The target was the Ner winged helix-turn-helix DNA-binding domain-containing protein.

Target sequence: MNEKSASKKASPKDWHRADIVAAVRKAGWSLRKLAKHHGYACATQLTVALDRPWPKGERLIAEAIGTDAQTIWPSRYADKDTTGSNKRNCQQGNRKAA

Starting antibody Fv, numbered sequentially along each chain: VH: QVQLVQSGAEVKKPGASVKVSCKASGYTFTGYGMHWVRQAPGQRPEWMGWISSTGRVTKYSQKFQDRVNLTRDTSASTVFMELINLRFEDTAIYYCIRSLRGYPWGQGTLVTVSS VL: EIVLTQSPLSLPVTLGQPASISCRSSQDLRDPGGNTDLNWFQQRPGQSPRRLIYKVSNRDSGVPDRFSGSGSGTDFTLRISRVEAEDIGVYYCMQDLQHTLTFGQGTRLEIK

Modelled complex:
């Protein structure tokens, strides 16, 4: 099995969980307050993004901090560094019209 | 109160380009990304792309990725959408939408492509 | 890709009567946070869309109590308990599970 997962797990420098929480606090939020703000019932709902990949939850946290999700979790976005587009969704060839 | 004020209507010929501005006020501009959608006459809104709050990350619809460019100017609290190589089917109202917190929409910019 | 299918596409109603609009998703809209990312928007004639309902059933601030949302899985419903003249317009369901925003075809609400 040829997996880039080993290099990803060997780590781009993801922020430590404690540093993410601190940055959220310094921005005038808490994870609980932010979750409630976006319609999640309890604080643990956004902590899922701290534990595993969830692009929307990552974006909510990053925007609250004032940065980008790939800055906080480089390991989760390493495969996306090559494009800002969905080239694999272009089927049998990249169509210029889209 | 959140306001997204877009630039005025444009009439373009096929093959030209258009750049629509969206000036934001009433919230912390650097705290939110911006979506762009368009709505052709009688059609549903169609997502074109998104630009992050910092402007460093963009995501584009596969349909538009070769023709659309999103940028933002933090000092002017403004996001721009540029669409190149216009076609007749690009005639639509183009909207900016602040990401999250109710998804407030701009007033829309009609772009008409005609020969 | 996620497809949202609305029915009916045209809905004539009498003032004061209820209205019900369905939206079906081609796939489950639950996110890892435990919510279902389905929204309802209203577009009055000549205006930009405005969000009414988020996460299936939560009314946005300033949205009248006569609007309610329900559903689970892939089937969702917007209900207006008593239609008023200001409710004329097109209603869209919208999903925001990931980065993209996907809208249903729209349901045009008309007063008879």
């Amino acid at each position: 099995m040829n997996e880039k997962s080993a290099s990803k797990k060997a780590s781009p420098k993801d922020w430590h969980r404690a540093d993410i929480v601190a940055a959220v606090r310094k921005a005038g939020w808490s994870l609980r307050k932010l979750a409630k703000h976006h319609g999640y019932a309890c604080a643990t709902q956004l902590t899922v993004a701290l534990d595993r990949p969830w692009p929307k939850g990552e974006r909510l946290i990053a925007e609250a901090i004032g940065t980008d999700a790939q800055t906080i979790w480089p390991s989760r976005y390493a495969d996306k560094d090559t494009t800002g587009s969905n080239k694999r969704n272009c089927q049998q060839g990249n169509r210029k019209a889209a | 109160q959140v306001q997204l004020v877009q630039s005025g209507a444009e009439v373009k010929k096929p093959g030209a380009s258009v750049k629509v501005s969206c000036k934001a006020s009433g919230y912390t501009f650097t705290g939110y990304g911006m979506h762009w959608v368009r709505q052709a006459p009688g059609q549903r809104p169609e997502w074109m792309g998104w630009i992050s709050s910092t402007g460093r990350v963009t995501k584009y619809s596969q349909k538009f990725q070769d023709r659309v460019n999103l940028t933002r100017d933090t000092s002017a609290s403004t996001v721009f959408m540029e669409l190149i190589n216009l076609r007749f089917e690009d005639t639509a109202i183009y909207y900016c939408i602040r990401s999250l917190r109710g998804y407030p929409w701009g007033q829309g910019t009609l772009v008409t492509v005609s020969s | 890709e996620i497809v949202l299918t609305q029915s009916p596409l045209s809905l004539p109603v009498t003032l004061g009567q209820p209205a019900s609009i369905s939206c079906r998703s081609s796939q489950d809209l639950r996110d890892p946070g435990g919510n279902t990312d389905l929204n309802w928007f209203q577009q009055r004639p000549g205006q930009s869309p405005r969000r009414l309902i988020y996460k299936v059933s939560n009314r946005d601030s300033g949205v009248p109590d006569r609007f309610s949302g329900s559903g689970s899985g892939t089937d969702f419903t917007l209900r207006i308990s008593r239609v008023e003249a200001e409710d004329i317009g097109v209603y869209y369901c919208m999903q925001d599970l990931q980065h993209t925003l996907t809208f249903g075809q729209g349901t045009r609400l008309e007063i008879k």

All structures, and all verdicts on whether binding rose, fell or held, were computed rather than measured.

## Heavy-chain p.Val57Ser

Val57 in CDR-H2 rested against target Asp68 and Gln70. The variant came out behind the starting design in the prediction. No reliable pose emerged, so any explanation is tentative, but serine may have offered too little packing surface.

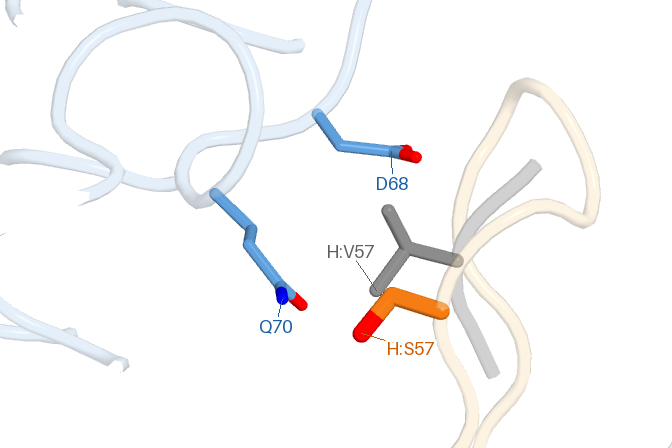
Heavy-chain p.Val57Ser near target Asp68 and Gln70, with the old side chain gray, the new one orange and target residues blue. Each close-up shows one of several predicted models, with close polar atoms joined by dashes; some don't hold up in repeat predictions, and the text doesn't count them.

## Heavy-chain p.Gly31Ser

Gly31 in CDR-H1 only grazed target Glu63. The prediction put this variant about level with the starting design, which remained the running best. Serine was equally peripheral, although the pose shifted and heavy-chain Arg56 gained a hydrogen bond to target Thr67.

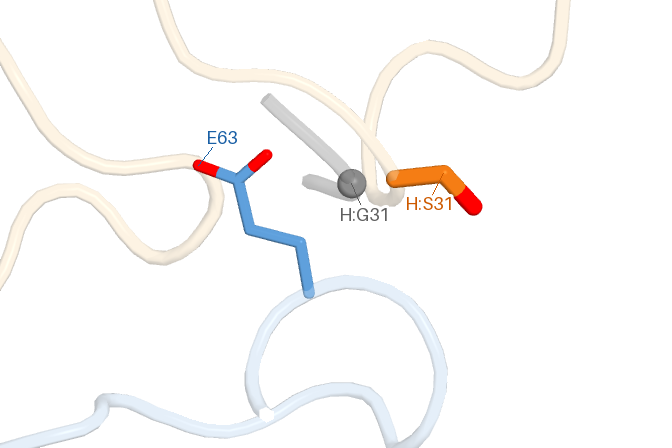
Heavy-chain p.Gly31Ser beside target Glu63.

## Light-chain p.Gly33Ser

Gly33 in CDR-L1 hydrogen-bonded through its backbone to target Gln45. This variant came out far ahead in the prediction and became the running best. Serine kept that bond and nestled against target Gln45, Val48 and Trp54, probably filling space glycine had left empty. As the pose adjusted, light-chain Asn35 gained a hydrogen bond to target Gln45 and heavy-chain Arg101 one to the target His37 backbone, while light-chain Asp31 lost its bond to target Tyr40.

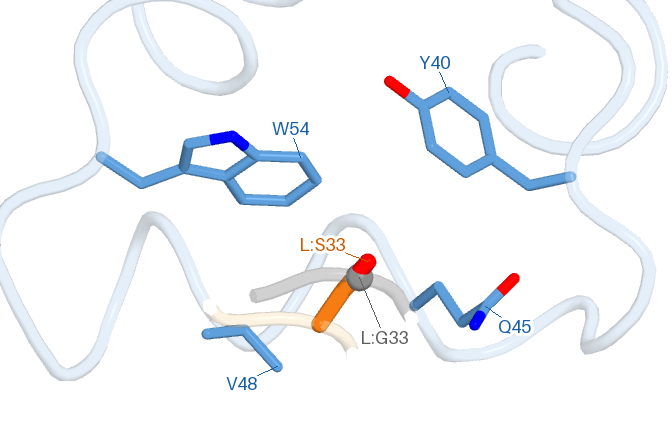
Light-chain p.Gly33Ser among target Tyr40, Gln45, Val48 and Trp54.

## Light-chain p.Ser33Leu

The newly installed Ser33 touched target Gln45, Val48 and Trp54. With leucine there, the design fell far behind in the prediction. Leucine reached those residues and target Tyr40, but the backbone bond to Gln45 disappeared, as did light-chain Asn35's contacts with Tyr40 and Gln45. Its bulk probably pushed the loop out of position.

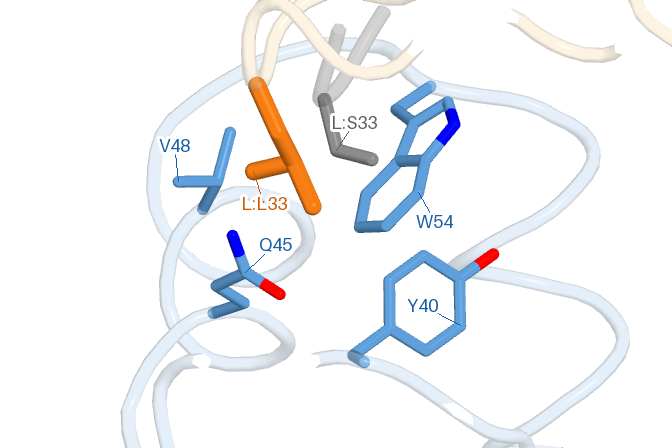
Light-chain p.Ser33Leu with target Tyr40, Gln45, Val48 and Trp54.

## Heavy-chain p.Leu100Phe

Leu100 in CDR-H3 lay against target His38 and Leu60. The prediction placed the variant ahead, and it became the running best. Phenylalanine contacted target Lys56, Arg59 and Leu60, while light-chain Lys55 slipped off target Gly39. The broader ring plausibly covered more of this helix, including the hydrocarbon stems of its basic side chains.

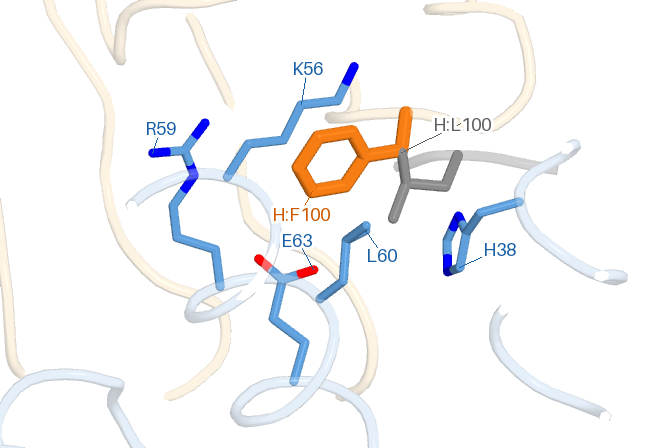
Heavy-chain p.Leu100Phe near target His38, Lys56, Arg59 and Leu60.

## Heavy-chain p.Arg101Gly + light-chain p.Ser33Arg

Arg101 in CDR-H3 leaned on target His37 and His38 and hydrogen-bonded to the His37 backbone, while Ser33 sat against target Gln45, Val48 and Trp54. Together, the replacements came out far behind in the prediction. Gly101 merely brushed His38, and Arg33 lost both the Trp54 contact and the backbone bond to Gln45. Either replacement could have been responsible.

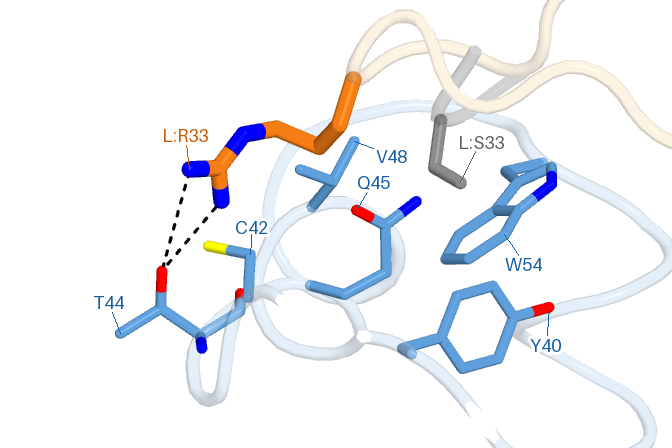
Light-chain p.Ser33Arg near target Tyr40, Gln45, Val48 and Trp54.

## Light-chain p.Asp37Tyr

Asp37 in CDR-L1 formed a salt bridge with target Lys56. Tyrosine left the design far behind the running best in the prediction. The complex could not be modelled with confidence, but losing the negative charge was a likely cause, perhaps compounded by crowding.

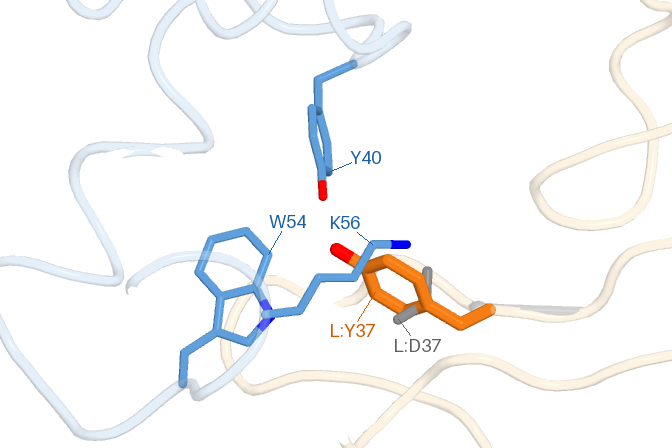
Light-chain p.Asp37Tyr, laid onto the earlier pose, near target Tyr40, Trp54 and Lys56.

## Heavy-chain p.Thr54Ser

Thr54 in CDR-H2 pressed against target Thr67 and Asp68 and hydrogen-bonded to the latter. In the prediction, this variant came out behind. Serine preserved the bond but not the packing, suggesting that threonine's methyl group mattered.

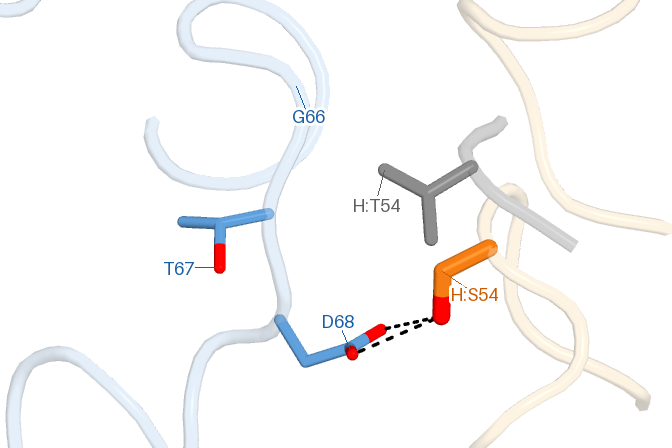
Heavy-chain p.Thr54Ser beside target Gly66, Thr67 and Asp68.

## Light-chain p.Asn35Ser + p.Thr100Pro

Asn35 in CDR-L1 touched target Tyr40 and hydrogen-bonded to target Gln45, whereas Thr100 in CDR-L3 had no lasting target contact. The pair came out ahead in the prediction and was carried forward. Ser35 kept both interactions, and Pro100 made no stable contact. Light-chain Ser33 added a second hydrogen bond to Gln45, light-chain Lys55 regained target Gly39, and heavy-chain Phe100 left target Arg59. Serine may have let CDR-L1 settle closer, or proline may have stiffened CDR-L3, but neither was tested alone.

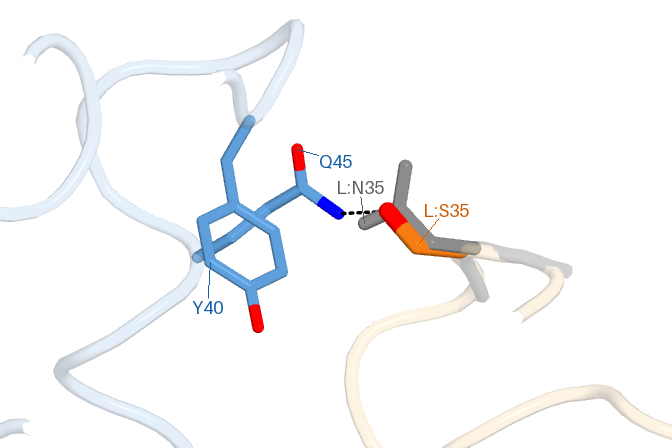
Light-chain p.Asn35Ser with target Tyr40 and Gln45.

## Light-chain p.Ser33Asp

Ser33 now made two hydrogen bonds to target Gln45 while still touching Val48 and Trp54. Far behind was where the prediction put the aspartate variant, and it yielded no dependable pose. A larger, charged group was probably hard to accommodate in this tight, partly nonpolar site.

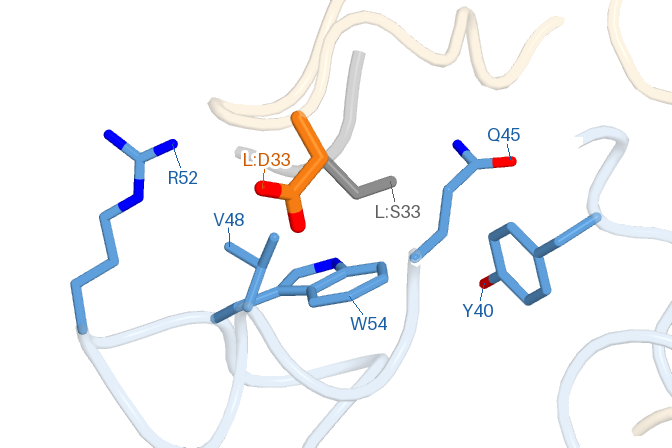
Light-chain p.Ser33Asp, laid onto the earlier pose, near target Gln45, Val48 and Trp54.

## Light-chain p.Asp37Ser

Asp37 both rested against target Lys56 and paired with its charge. This variant also came out far behind in the prediction. The antibody adopted a different pose, with Ser37 making no steady contact. Since small and large neutral replacements had both fared badly, the charge appeared to be what counted.

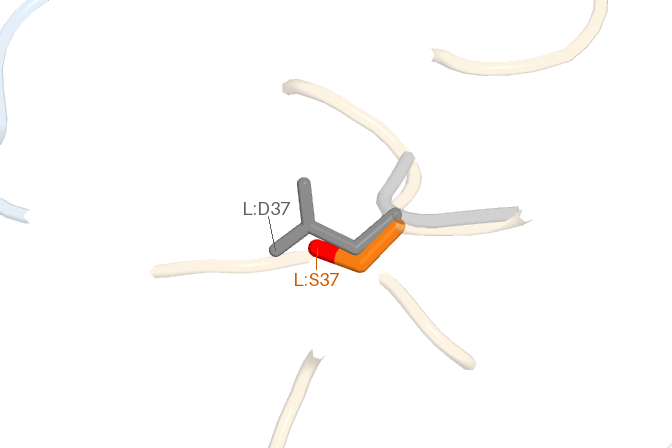
Light-chain p.Asp37Ser, with the old binder laid onto the new pose and no target residue close enough to draw.

## Light-chain p.Asp31Lys

Asp31 in CDR-L1 lay against target Trp54. Reversing its charge put the design far behind in the prediction, with no trustworthy pose. The Trp54 contact alone did not explain this, though repulsion from nearby target Lys56 was a possibility.

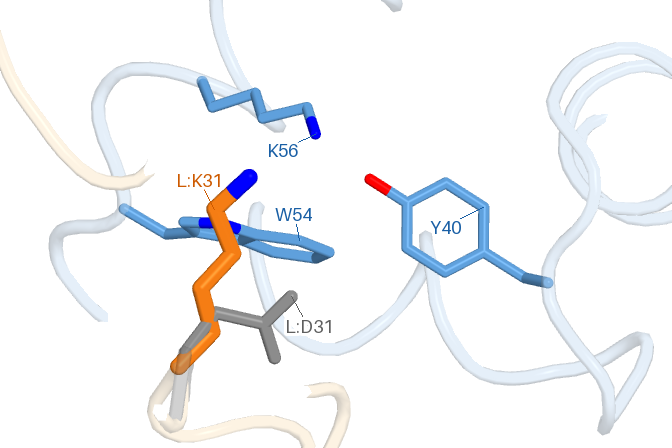
Light-chain p.Asp31Lys, laid onto the earlier pose, near target Tyr40, Trp54 and Lys56.

## Heavy-chain p.Val57Lys + light-chain p.Ser35Phe

Val57 contacted target Asp68 and Gln70, while Ser35 touched target Tyr40 and hydrogen-bonded to target Gln45. The combination came out behind in the prediction. Lys57 retained valine's contacts without forming a salt bridge. Phe35 lay against target Tyr40, Ala41 and Gln45 but lacked serine's hydrogen bond, and light-chain Ser33 lost both bonds to Gln45 and its contact with target Val48. Crowding in CDR-L1 seemed likely, although the replacements were not separated.

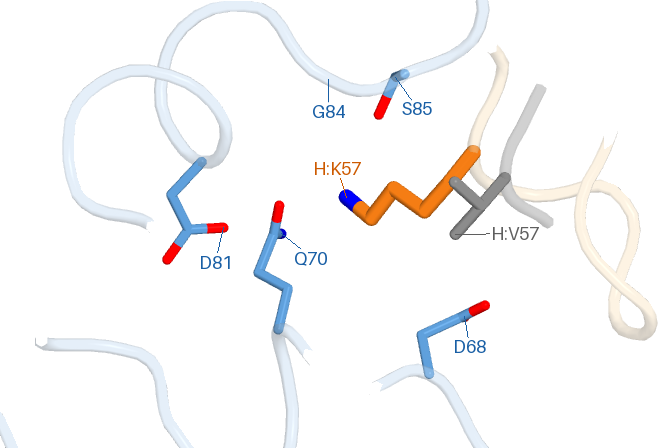
Heavy-chain p.Val57Lys near target Asp68 and Gln70.

## Light-chain p.Lys55Leu + p.Asp96Gln

Lys55 in CDR-L2 hydrogen-bonded to the target His38 backbone and touched target Gly39 and Tyr40, close to the like charge of target Lys56. Asp96 in CDR-L3 formed a salt bridge with that lysine. The prediction had this pair behind the running best. Leu55 kept only Tyr40, and Gln96 simply rested on Lys56. Hydrogen bonds from heavy-chain Tyr32 to target His37 and light-chain His99 to target Arg59 also vanished. These losses apparently outweighed any relief of repulsion and a few new contacts elsewhere.

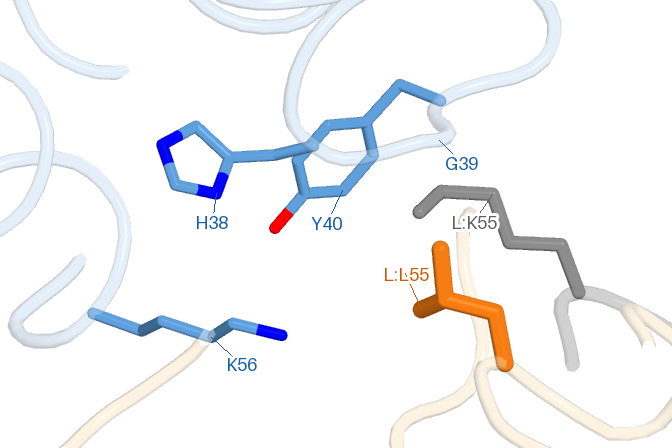
Light-chain p.Lys55Leu near target His38, Gly39, Tyr40 and Lys56.

## Light-chain p.Ser33Lys + p.Asp96Tyr

Ser33 held target Gln45 and touched Val48 and Trp54, while Asp96 paired with target Lys56. With both replaced, the design came out far behind in the prediction and had no convincing pose. Crowding at position 33, loss of the salt bridge, or both could have explained it.

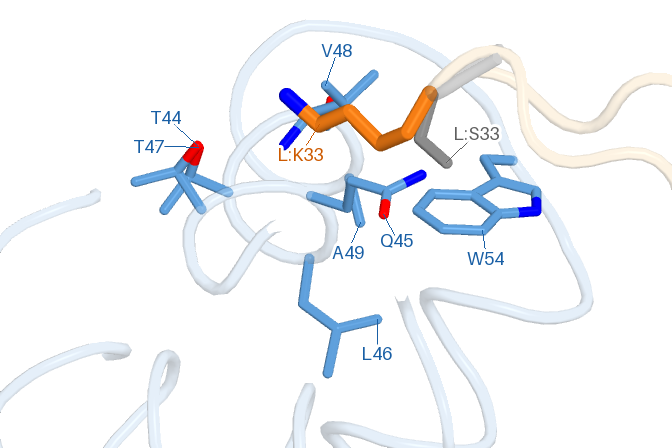
Light-chain p.Ser33Lys, laid onto the earlier pose, near target Gln45, Val48 and Trp54.

## The resulting design and the target's preferences

The overall best carried heavy-chain p.Leu100Phe and light-chain p.Gly33Ser + p.Asn35Ser + p.Thr100Pro. It came out far ahead of the start in the prediction, with a confidently modelled interface.

Final sequence: VH: QVQLVQSGAEVKKPGASVKVSCKASGYTFTGYGMHWVRQAPGQRPEWMGWISSTGRVTKYSQKFQDRVNLTRDTSASTVFMELINLRFEDTAIYYCIRSFRGYPWGQGTLVTVSS VL: EIVLTQSPLSLPVTLGQPASISCRSSQDLRDPSGSTDLNWFQQRPGQSPRRLIYKVSNRDSGVPDRFSGSGSGTDFTLRISRVEAEDIGVYYCMQDLQHPLTFGQGTRLEIK

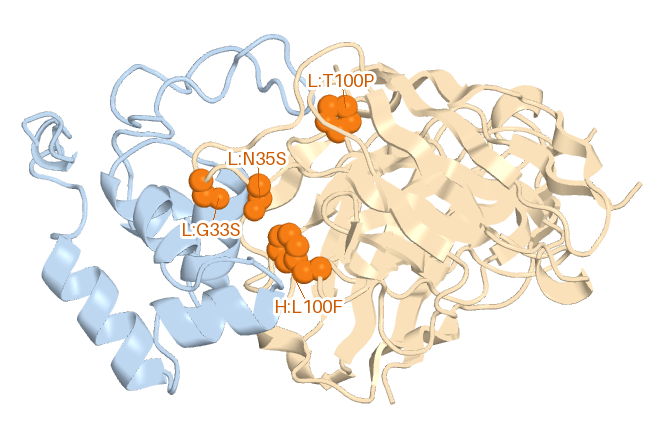
The final complex, with the target pale blue, the binder pale orange and the side chains that differ from the start as orange spheres.

The predictions favored small, neutral hydrogen-bonding side chains facing target Gln45, especially serine at light-chain 33. Serine also suited light-chain 35, though it was only tested alongside light-chain Pro100. At target Lys56, they favored acidic partners: light-chain Asp37 clearly, and Asp96 on evidence from paired replacements only.

Bulk was rewarded at heavy-chain 100, where phenylalanine ultimately covered target His38, Lys56 and Leu60. Around target Asp68, the predictions preferred the branched heavy-chain Thr54 and Val57 to serine. Heavy-chain Arg101 and light-chain Lys55 supplied hydrogen bonds to target His37 and His38 respectively, but their individual worth remained untested.

The changes to avoid, on these predictions, were bulk or charge at light-chain 33, lysine at light-chain 31, removal of the acids facing target Lys56, and trimming the CDR-H2 side chains at positions 54 and 57.